The target was a YopX protein domain-containing protein from Bacteroidota, possibly just one domain of it. The site addressed by the antibody Fv was a largely helical surface, rich in charged and polar side chains.

Target sequence: MKTQSVWMSYDLGIKGDYPGLYKWLDTNEAKECGNSVTYFKYKFSSDVMTELINDLQENIEFKNGDRVYAIFKHKNNDGKISTVGKFIIGNRKASPWEGYAPIDEDILDQ

Starting Fv: VH: QVKLVQSGAEVKKPGASVKVSCKASGYTSTHYFIAWVRQAPGQGLEWIGEIYPHNEKTNYAQKFQGRATMTADTSTSTVYMELSSLRSEDTAVYYCARIQVTGKNKDVWGQGTTVTVSS VL: DIQMTQSPSSLSASVGDRVTITCQASQDISNLLNWYQQKPGKAPKLLIYYANKLESGVPSRFSGSGSGTDYTFTISSLQPEDIATYYCQQLYSLPYTFGGGTKVEIK

Modelled complex:
Amino acid sequence: MKTQSVWMSYDLGIKGDYPGLYKWLDTNEAKECGNSVTYFKYKFSSDVMTELINDLQENIEFKNGDRVYAIFKHKNNDGKISTVGKFIIGNRKASPWEGYAPIDEDILDQ
Amino acid sequence: QVKLVQSGAEVKKPGASVKVSCKASGYTSTHYFIAWVRQAPGQGLEWIGEIYPHNEKTNYAQKFQGRATMTADTSTSTVYMELSSLRSEDTAVYYCARIQVTGKNKDVWGQGTTVTVSS
Amino acid sequence: DIQMTQSPSSLSASVGDRVTITCQASQDISNLLNWYQQKPGKAPKLLIYYANKLESGVPSRFSGSGSGTDYTFTISSLQPEDIATYYCQQLYSLPYTFGGGTKVEIK
């Protein structure tokens, strides 16, 4: 058995399976890391991503629009360790801060 | 196919303990709860508790807290439930089960283990 | 603990009849409820999960409905092989309690 540190954020709507999620987090000894963000050490046999996704889906009833994002270190085939971040449930949405930094309006003042 | 196979019937005297095993086969994942449920003769189903075999995290119904002890041996894919200080009211069929909580997997129940407590 | 009150405790019906069984939870369980069928000498078998979702391989004459505290299990047309005891179970909070069961018989 191998162990991997995982930071995980969740975005379940108002109808989300919070009882299932909270039981899963408690079972995996997750630590609260702020609003809807958790940290835990995840035990796995071969592939952390595949096992984590299957584990979550077997224990939490995800609804359409629910999202989970995970950050963990991954050892690739040549032995290098890199940080991986991805949505493991659901998809990335458009960034809500997009457009808050104005396009260079100084060009228009020319 | 996933199966849960339990140990055989037990006859015990009041005050003794019983330990029932539940062996899983056909699994590729170890991240699941195994629940224990009993059914006294002619009675309904009663949830005893559960174990997460991976880290042996347990949850017990209050009625069984202090009498039930669940353990796991992940090397043999086996979980155990021990019930101590047996009374005649503990006579029942004891089931282990992976109870379905999502649409991802099916429920799986062991065949049951009859425990008879008599003087 | 969440109490699950199941009614009726038994019923008799003819083949082809619509059968209705209810479970009432002592608090809102947010549709986290399973329905099981158990035949004598056998382990329970899941029919409905999440209050209204039919398990794969289960005949469509079985259905579940309800919300909050009140849940209903229905057999639209009773068949001879449906003779069994039926149980609900809440999965909202530990301990995951069962209803008292409903024994279904053919007249």

Every structure and binding outcome here came from a computational prediction, not a measurement. Binder residues are marked HC (heavy chain) or LC (light chain) and numbered sequentially along each chain; unmarked residues belong to the target.

At the start, HC Glu50 formed a salt bridge with Lys23, HC Phe33 lay against Lys23 and Thr27, and HC Tyr52 hydrogen-bonded to Asp55. CDR-H3 ran along Gln57 to Glu61. Each variant was built from and compared with the reference, the best design up to that point.

The first variant, HC Phe33Val + HC Asn55Asp, was predicted to be strongly deleterious. It could not be placed reliably on the target. Valine has less reach than the ring that had covered Lys23 and Thr27, while aspartate lacks the amide donor that probably bonded HC Asn55 to the Thr27 backbone. Either loss could have been responsible.

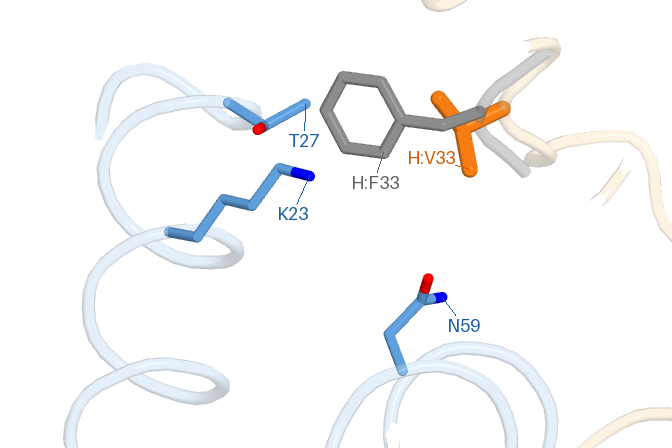
HC Phe33Val beside Lys23, Thr27 and Asn59, with the old side chain gray, the new one orange and target residues blue. Only one of the repeated predictions is pictured each time, with dashes for its possible hydrogen bonds; the text follows the consensus of the predictions, so the two can differ.

With LC Leu94Tyr, the modelled interface improved, and this variant became the reference. Tyrosine only grazed Lys23, as leucine had. Elsewhere, HC Tyr32 met Glu58, HC Phe33 reached Asn59 and HC Tyr52 gained a hydrogen bond to Trp24, while HC His54 left Met1. The benefit may therefore have come indirectly, from a shift in how the Fv sat.

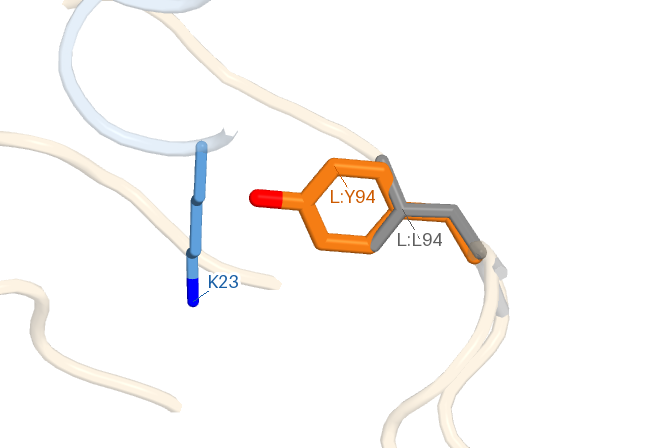
LC Leu94Tyr shown with target Lys23.

HC Thr28Ile + HC Asn55Asp was far less likely to bind, by the model, and gave no dependable pose. HC Thr28 had made no persistent contact, whereas HC Asn55 had bonded to the Thr27 backbone. The recurrence of aspartate in a poor variant cast suspicion on it, although it was never tested alone.

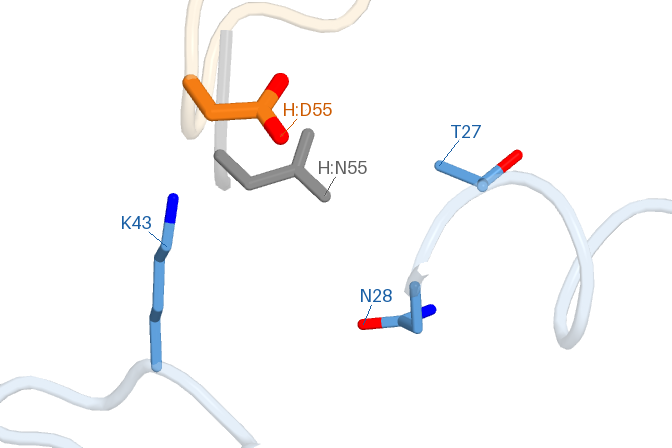
HC Asn55Asp near target Thr27, Asn28 and Lys43.

The modelled interaction got weaker with HC Asn55His + HC Lys104Arg. Histidine exchanged the Thr27 backbone bond for a hydrogen bond to Asn28 and contact with Lys43. Arginine kept lysine's main-chain bond to Glu58 and also touched Gln57. The recently gained contacts of HC Tyr32 with Glu58 and HC Tyr52 with Trp24 disappeared, and the replacements apparently did not compensate.

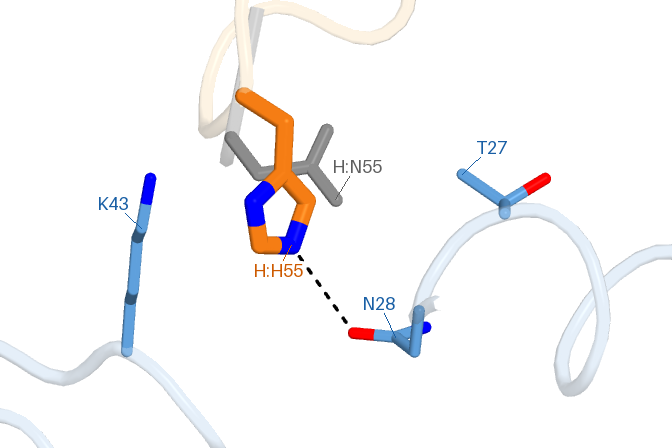
HC Asn55His with Thr27, Asn28 and Lys43 of the target.

HC Phe33Thr + LC Tyr96Arg made the modelled interface deteriorate sharply, leaving the binding geometry unresolved. Threonine removed the ring that had rested on Lys23, Thr27 and Asn59. Arginine replaced a hydrogen-bond partner of Lys23 with a like charge. Lost packing and repulsion were both plausible causes.

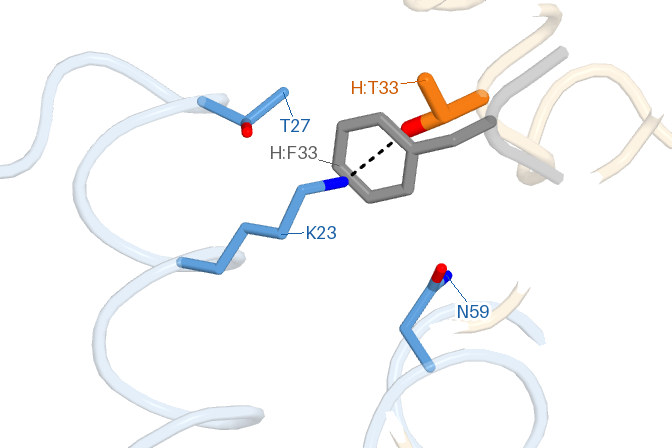
HC Phe33Thr alongside target Lys23, Thr27 and Asn59.

The single mutation HC Glu50Leu was predicted to be highly deleterious, and no credible complex emerged. Leucine could not maintain the salt bridge to Lys23. Because nothing else was mutated, this was good evidence that the lysine needed an acidic partner, as a charge enclosed in an interface often does.

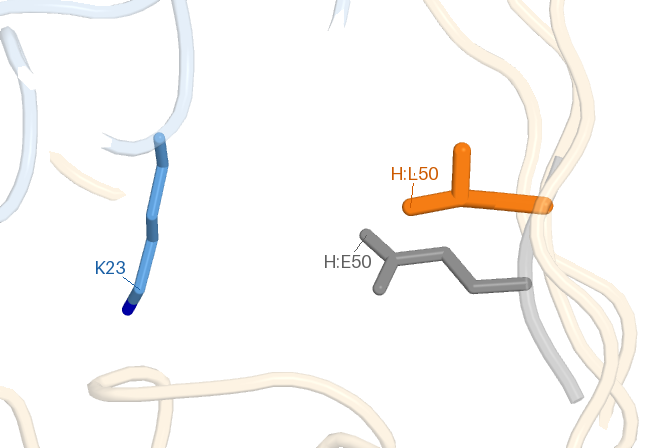
HC Glu50Leu and target Lys23.

For HC Thr28Asn + HC Lys104Leu, the modelled interaction got much weaker, with no trustworthy placement of the Fv. HC Thr28 had lacked a steady partner, while HC Lys104 had leaned on Glu58 and bonded to it backbone to backbone. Leucine could in principle keep that bond, so the old contacts did not fully explain the result.

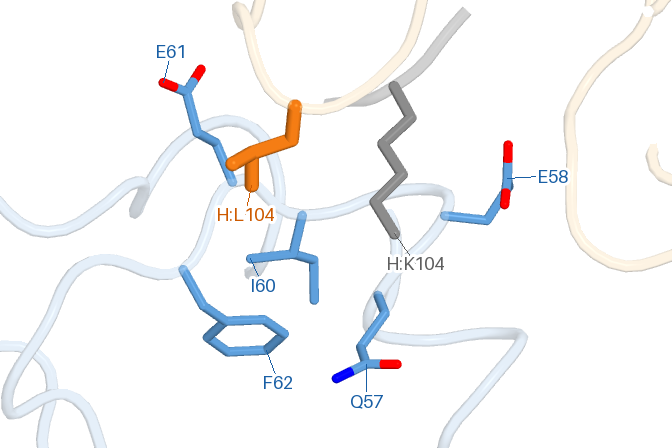
HC Lys104Leu with target Gln57, Glu58, Ile60, Glu61 and Phe62.

HC Phe33Trp + LC Tyr50Thr was less likely to bind, by the model. Tryptophan stayed on Lys23 and Thr27 and hydrogen-bonded to the latter, but lost Asn59. LC Tyr50 had only brushed Pro19 in the reference, and threonine made no lasting contact. HC His31 also parted from Glu51, HC Tyr52 from Trp24 and HC Lys57 from Thr27, perhaps because the bulky indole displaced its neighbours.

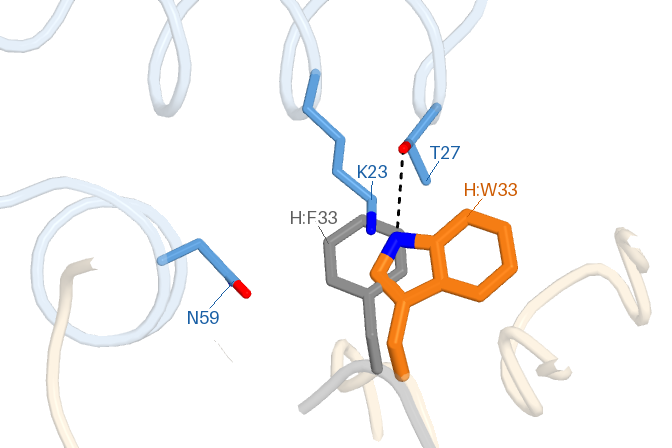
HC Phe33Trp beside target Lys23, Thr27 and Asn59.

A severe deterioration of the modelled interface followed HC Tyr52Leu + LC Tyr94Met. The pose was too uncertain to interpret. HC Tyr52 had covered Thr27 and hydrogen-bonded to Trp24 and Asp55, bonds that a leucine side chain cannot make. LC Tyr94 hardly touched the target but had helped earlier, so its removal could also have mattered.

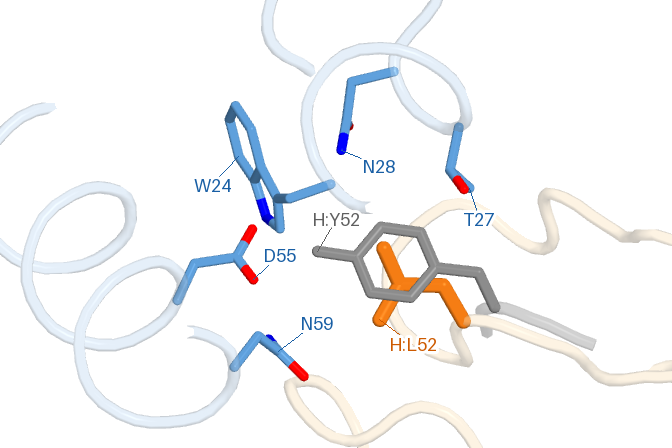
HC Tyr52Leu among target Trp24, Thr27, Asn28, Asp55 and Asn59.

HC His31Phe + HC Phe33Tyr was predicted to be strongly beneficial, and both mutations entered the reference. HC His31 had touched Glu51 and Asp55, with a backbone bond to Asn59. Phenylalanine lost that bond but spread across Glu51, Asn54, Asp55 and Glu58, whose side-chain carbons probably offered a packing surface despite their polar tips. HC Tyr33 retained the contacts with Lys23, Thr27 and Asn59.

Nearby, HC Tyr52 switched a hydrogen bond from Trp24 to Asn59, and HC His54 bonded to Tyr42. Glu58 lost both its contact with HC Tyr32 and its salt bridge to HC Arg98. The gain could not be assigned to either mutation alone.

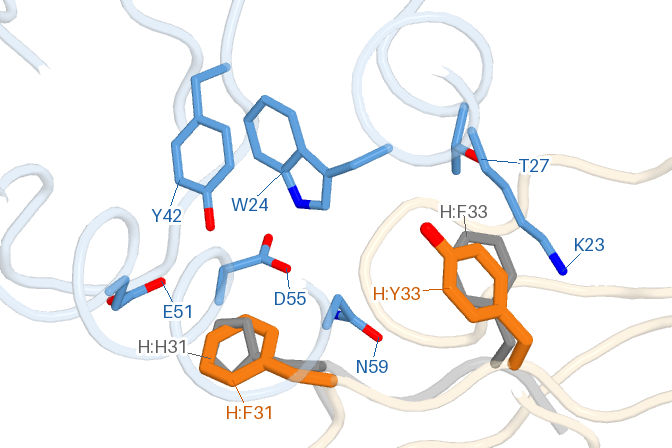
HC His31Phe + HC Phe33Tyr with target Lys23, Trp24, Thr27, Tyr42, Glu51, Asp55 and Asn59.

HC Phe31Asn weakened the modelled interaction. Asparagine held on to Asp55 and restored the backbone bond to Asn59, but gave up Glu51, Asn54 and Glu58. Even a new bond from HC Tyr33 to the Trp24 backbone did not offset this, suggesting that broad coverage of the helix was worth more than these hydrogen bonds.

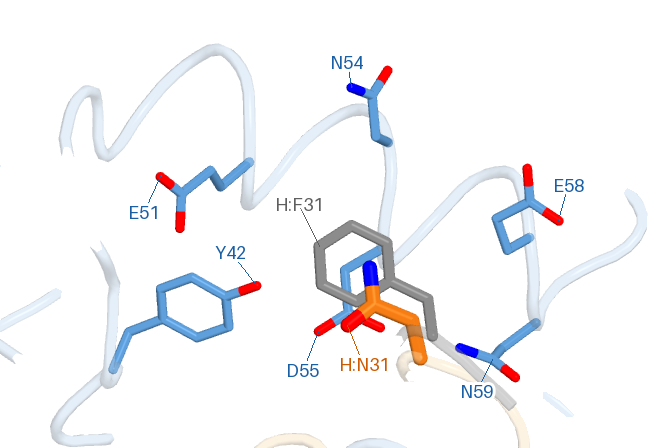
HC Phe31Asn facing target Glu51, Asn54, Asp55, Glu58 and Asn59.

With LC Leu32Trp, the Fv was less likely to bind, by the model. Both side chains rested on Pro19, so the contacts offered no explanation. The larger ring found no additional partner.

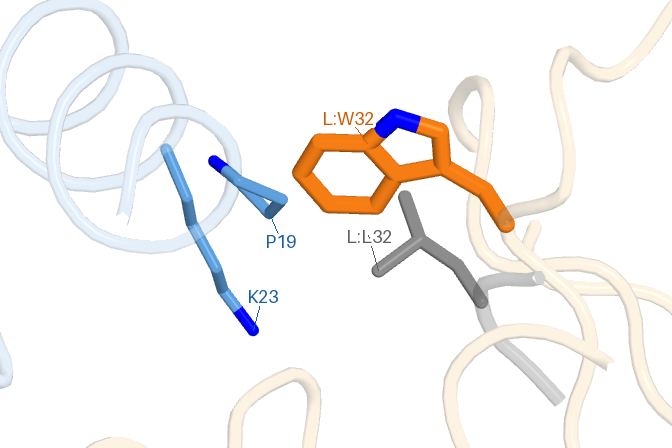
LC Leu32Trp near target Pro19 and Lys23.

The modelled interaction got stronger with HC Pro53Val + HC Val101Leu, and the pair was carried forward. Neither residue at HC 53 engaged the target consistently. HC Val101 had by then been touching Pro19 and Lys23, whereas leucine touched only Lys23. HC Tyr33 traded its Asn59 contact for a hydrogen bond to Thr27, and HC His54 returned to Met1. Removing proline may have let CDR-H2 adjust, or leucine may have better suited the lysine's aliphatic stem.

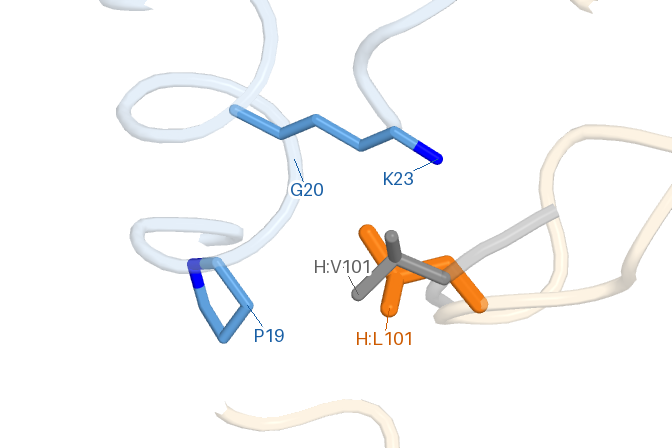
HC Val101Leu with target Pro19, Gly20 and Lys23.

HC Asn55Lys was predicted to be deleterious. Lysine formed a salt bridge with Glu29 at the expense of the Thr27 backbone bond. HC Phe31 gained a main-chain bond to Asn59, but HC Tyr52 lost its packing against Asp55 and HC His54 left Met1. As with the earlier replacements here, asparagine's short, neutral amide seemed the better fit.

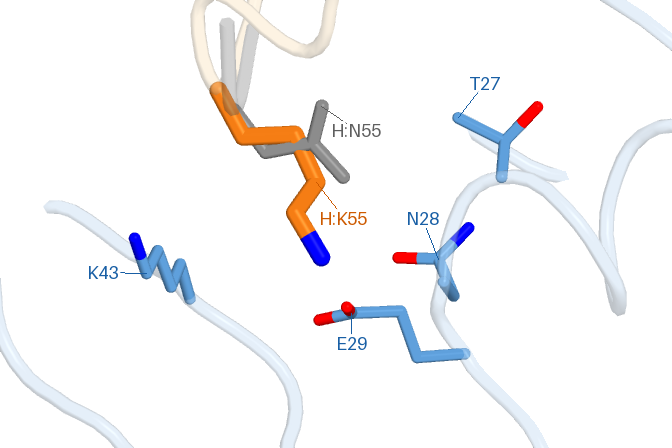
HC Asn55Lys beside target Thr27, Asn28, Glu29 and Lys43.

Under HC Phe31His + HC Leu101Ile, the modelled interface deteriorated. Histidine kept Asn54, Asp55 and Glu58 but lost Glu51. It hydrogen-bonded to Glu58, as did HC Ser29, and its backbone bonded to Asn59. Isoleucine remained on Lys23. Added polar bonds again appeared not to replace phenylalanine's coverage, although isoleucine's different branching could have contributed.

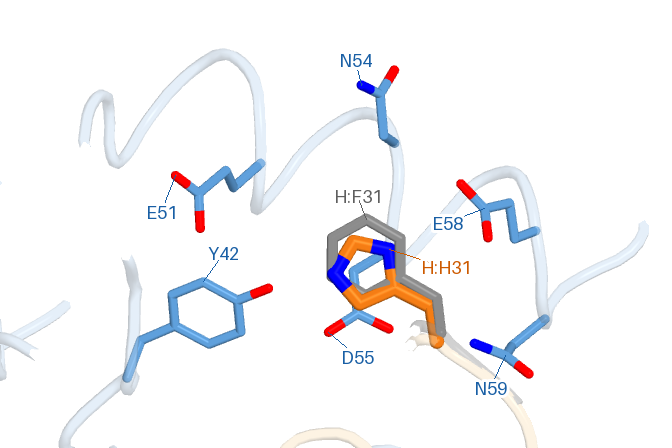
HC Phe31His facing target Glu51, Asn54, Asp55, Glu58 and Asn59.

The best design combined HC His31Phe + HC Phe33Tyr + HC Pro53Val + HC Val101Leu + LC Leu94Tyr. By the model, it was far more likely to bind than the starting Fv, and its interface was predicted with confidence.

Final Fv: VH: QVKLVQSGAEVKKPGASVKVSCKASGYTSTFYYIAWVRQAPGQGLEWIGEIYVHNEKTNYAQKFQGRATMTADTSTSTVYMELSSLRSEDTAVYYCARIQLTGKNKDVWGQGTTVTVSS VL: DIQMTQSPSSLSASVGDRVTITCQASQDISNLLNWYQQKPGKAPKLLIYYANKLESGVPSRFSGSGSGTDYTFTISSLQPEDIATYYCQQLYSYPYTFGGGTKVEIK

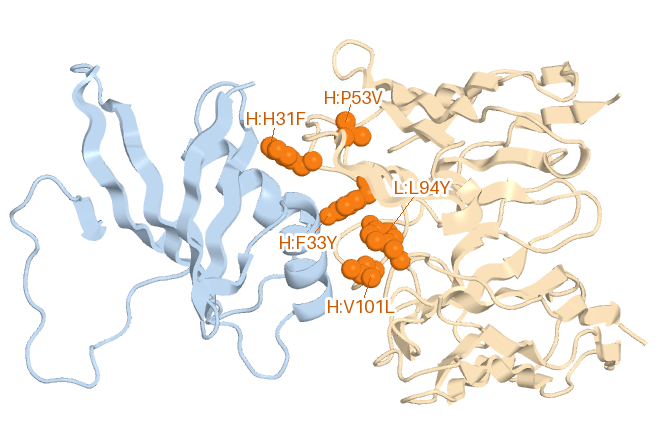
The final complex, with the target pale blue, the binder pale orange and side chains that differ from the start as orange spheres.

Overall, the predictions favored an interface carried by the heavy chain. Around Lys23 and Thr27, they preferred an acid at HC 50, a phenylalanine-sized or tyrosine-sized ring at HC 33, and asparagine at HC 55 to bond with the target backbone. Along Glu51 to Asn59, they favored phenylalanine at HC 31 for broad packing and tyrosine at HC 52 for hydrogen bonding. Tyrosine at LC 94 seemed to help indirectly, and leucine suited LC 32 against Pro19. HC Val53 and HC Leu101 were supported only as a pair, and the evidence at HC 33, HC 52 and HC 104, where lysine was retained, also came from paired mutations.

The predictions argued against removing the acid opposite Lys23, replacing HC Asn55, or putting tryptophan at LC 32. With less certainty, they disfavored small residues or tryptophan at HC 33 and a positive charge at LC 96. A new hydrogen bond or salt bridge was no assurance of a predicted gain when it cost existing packing.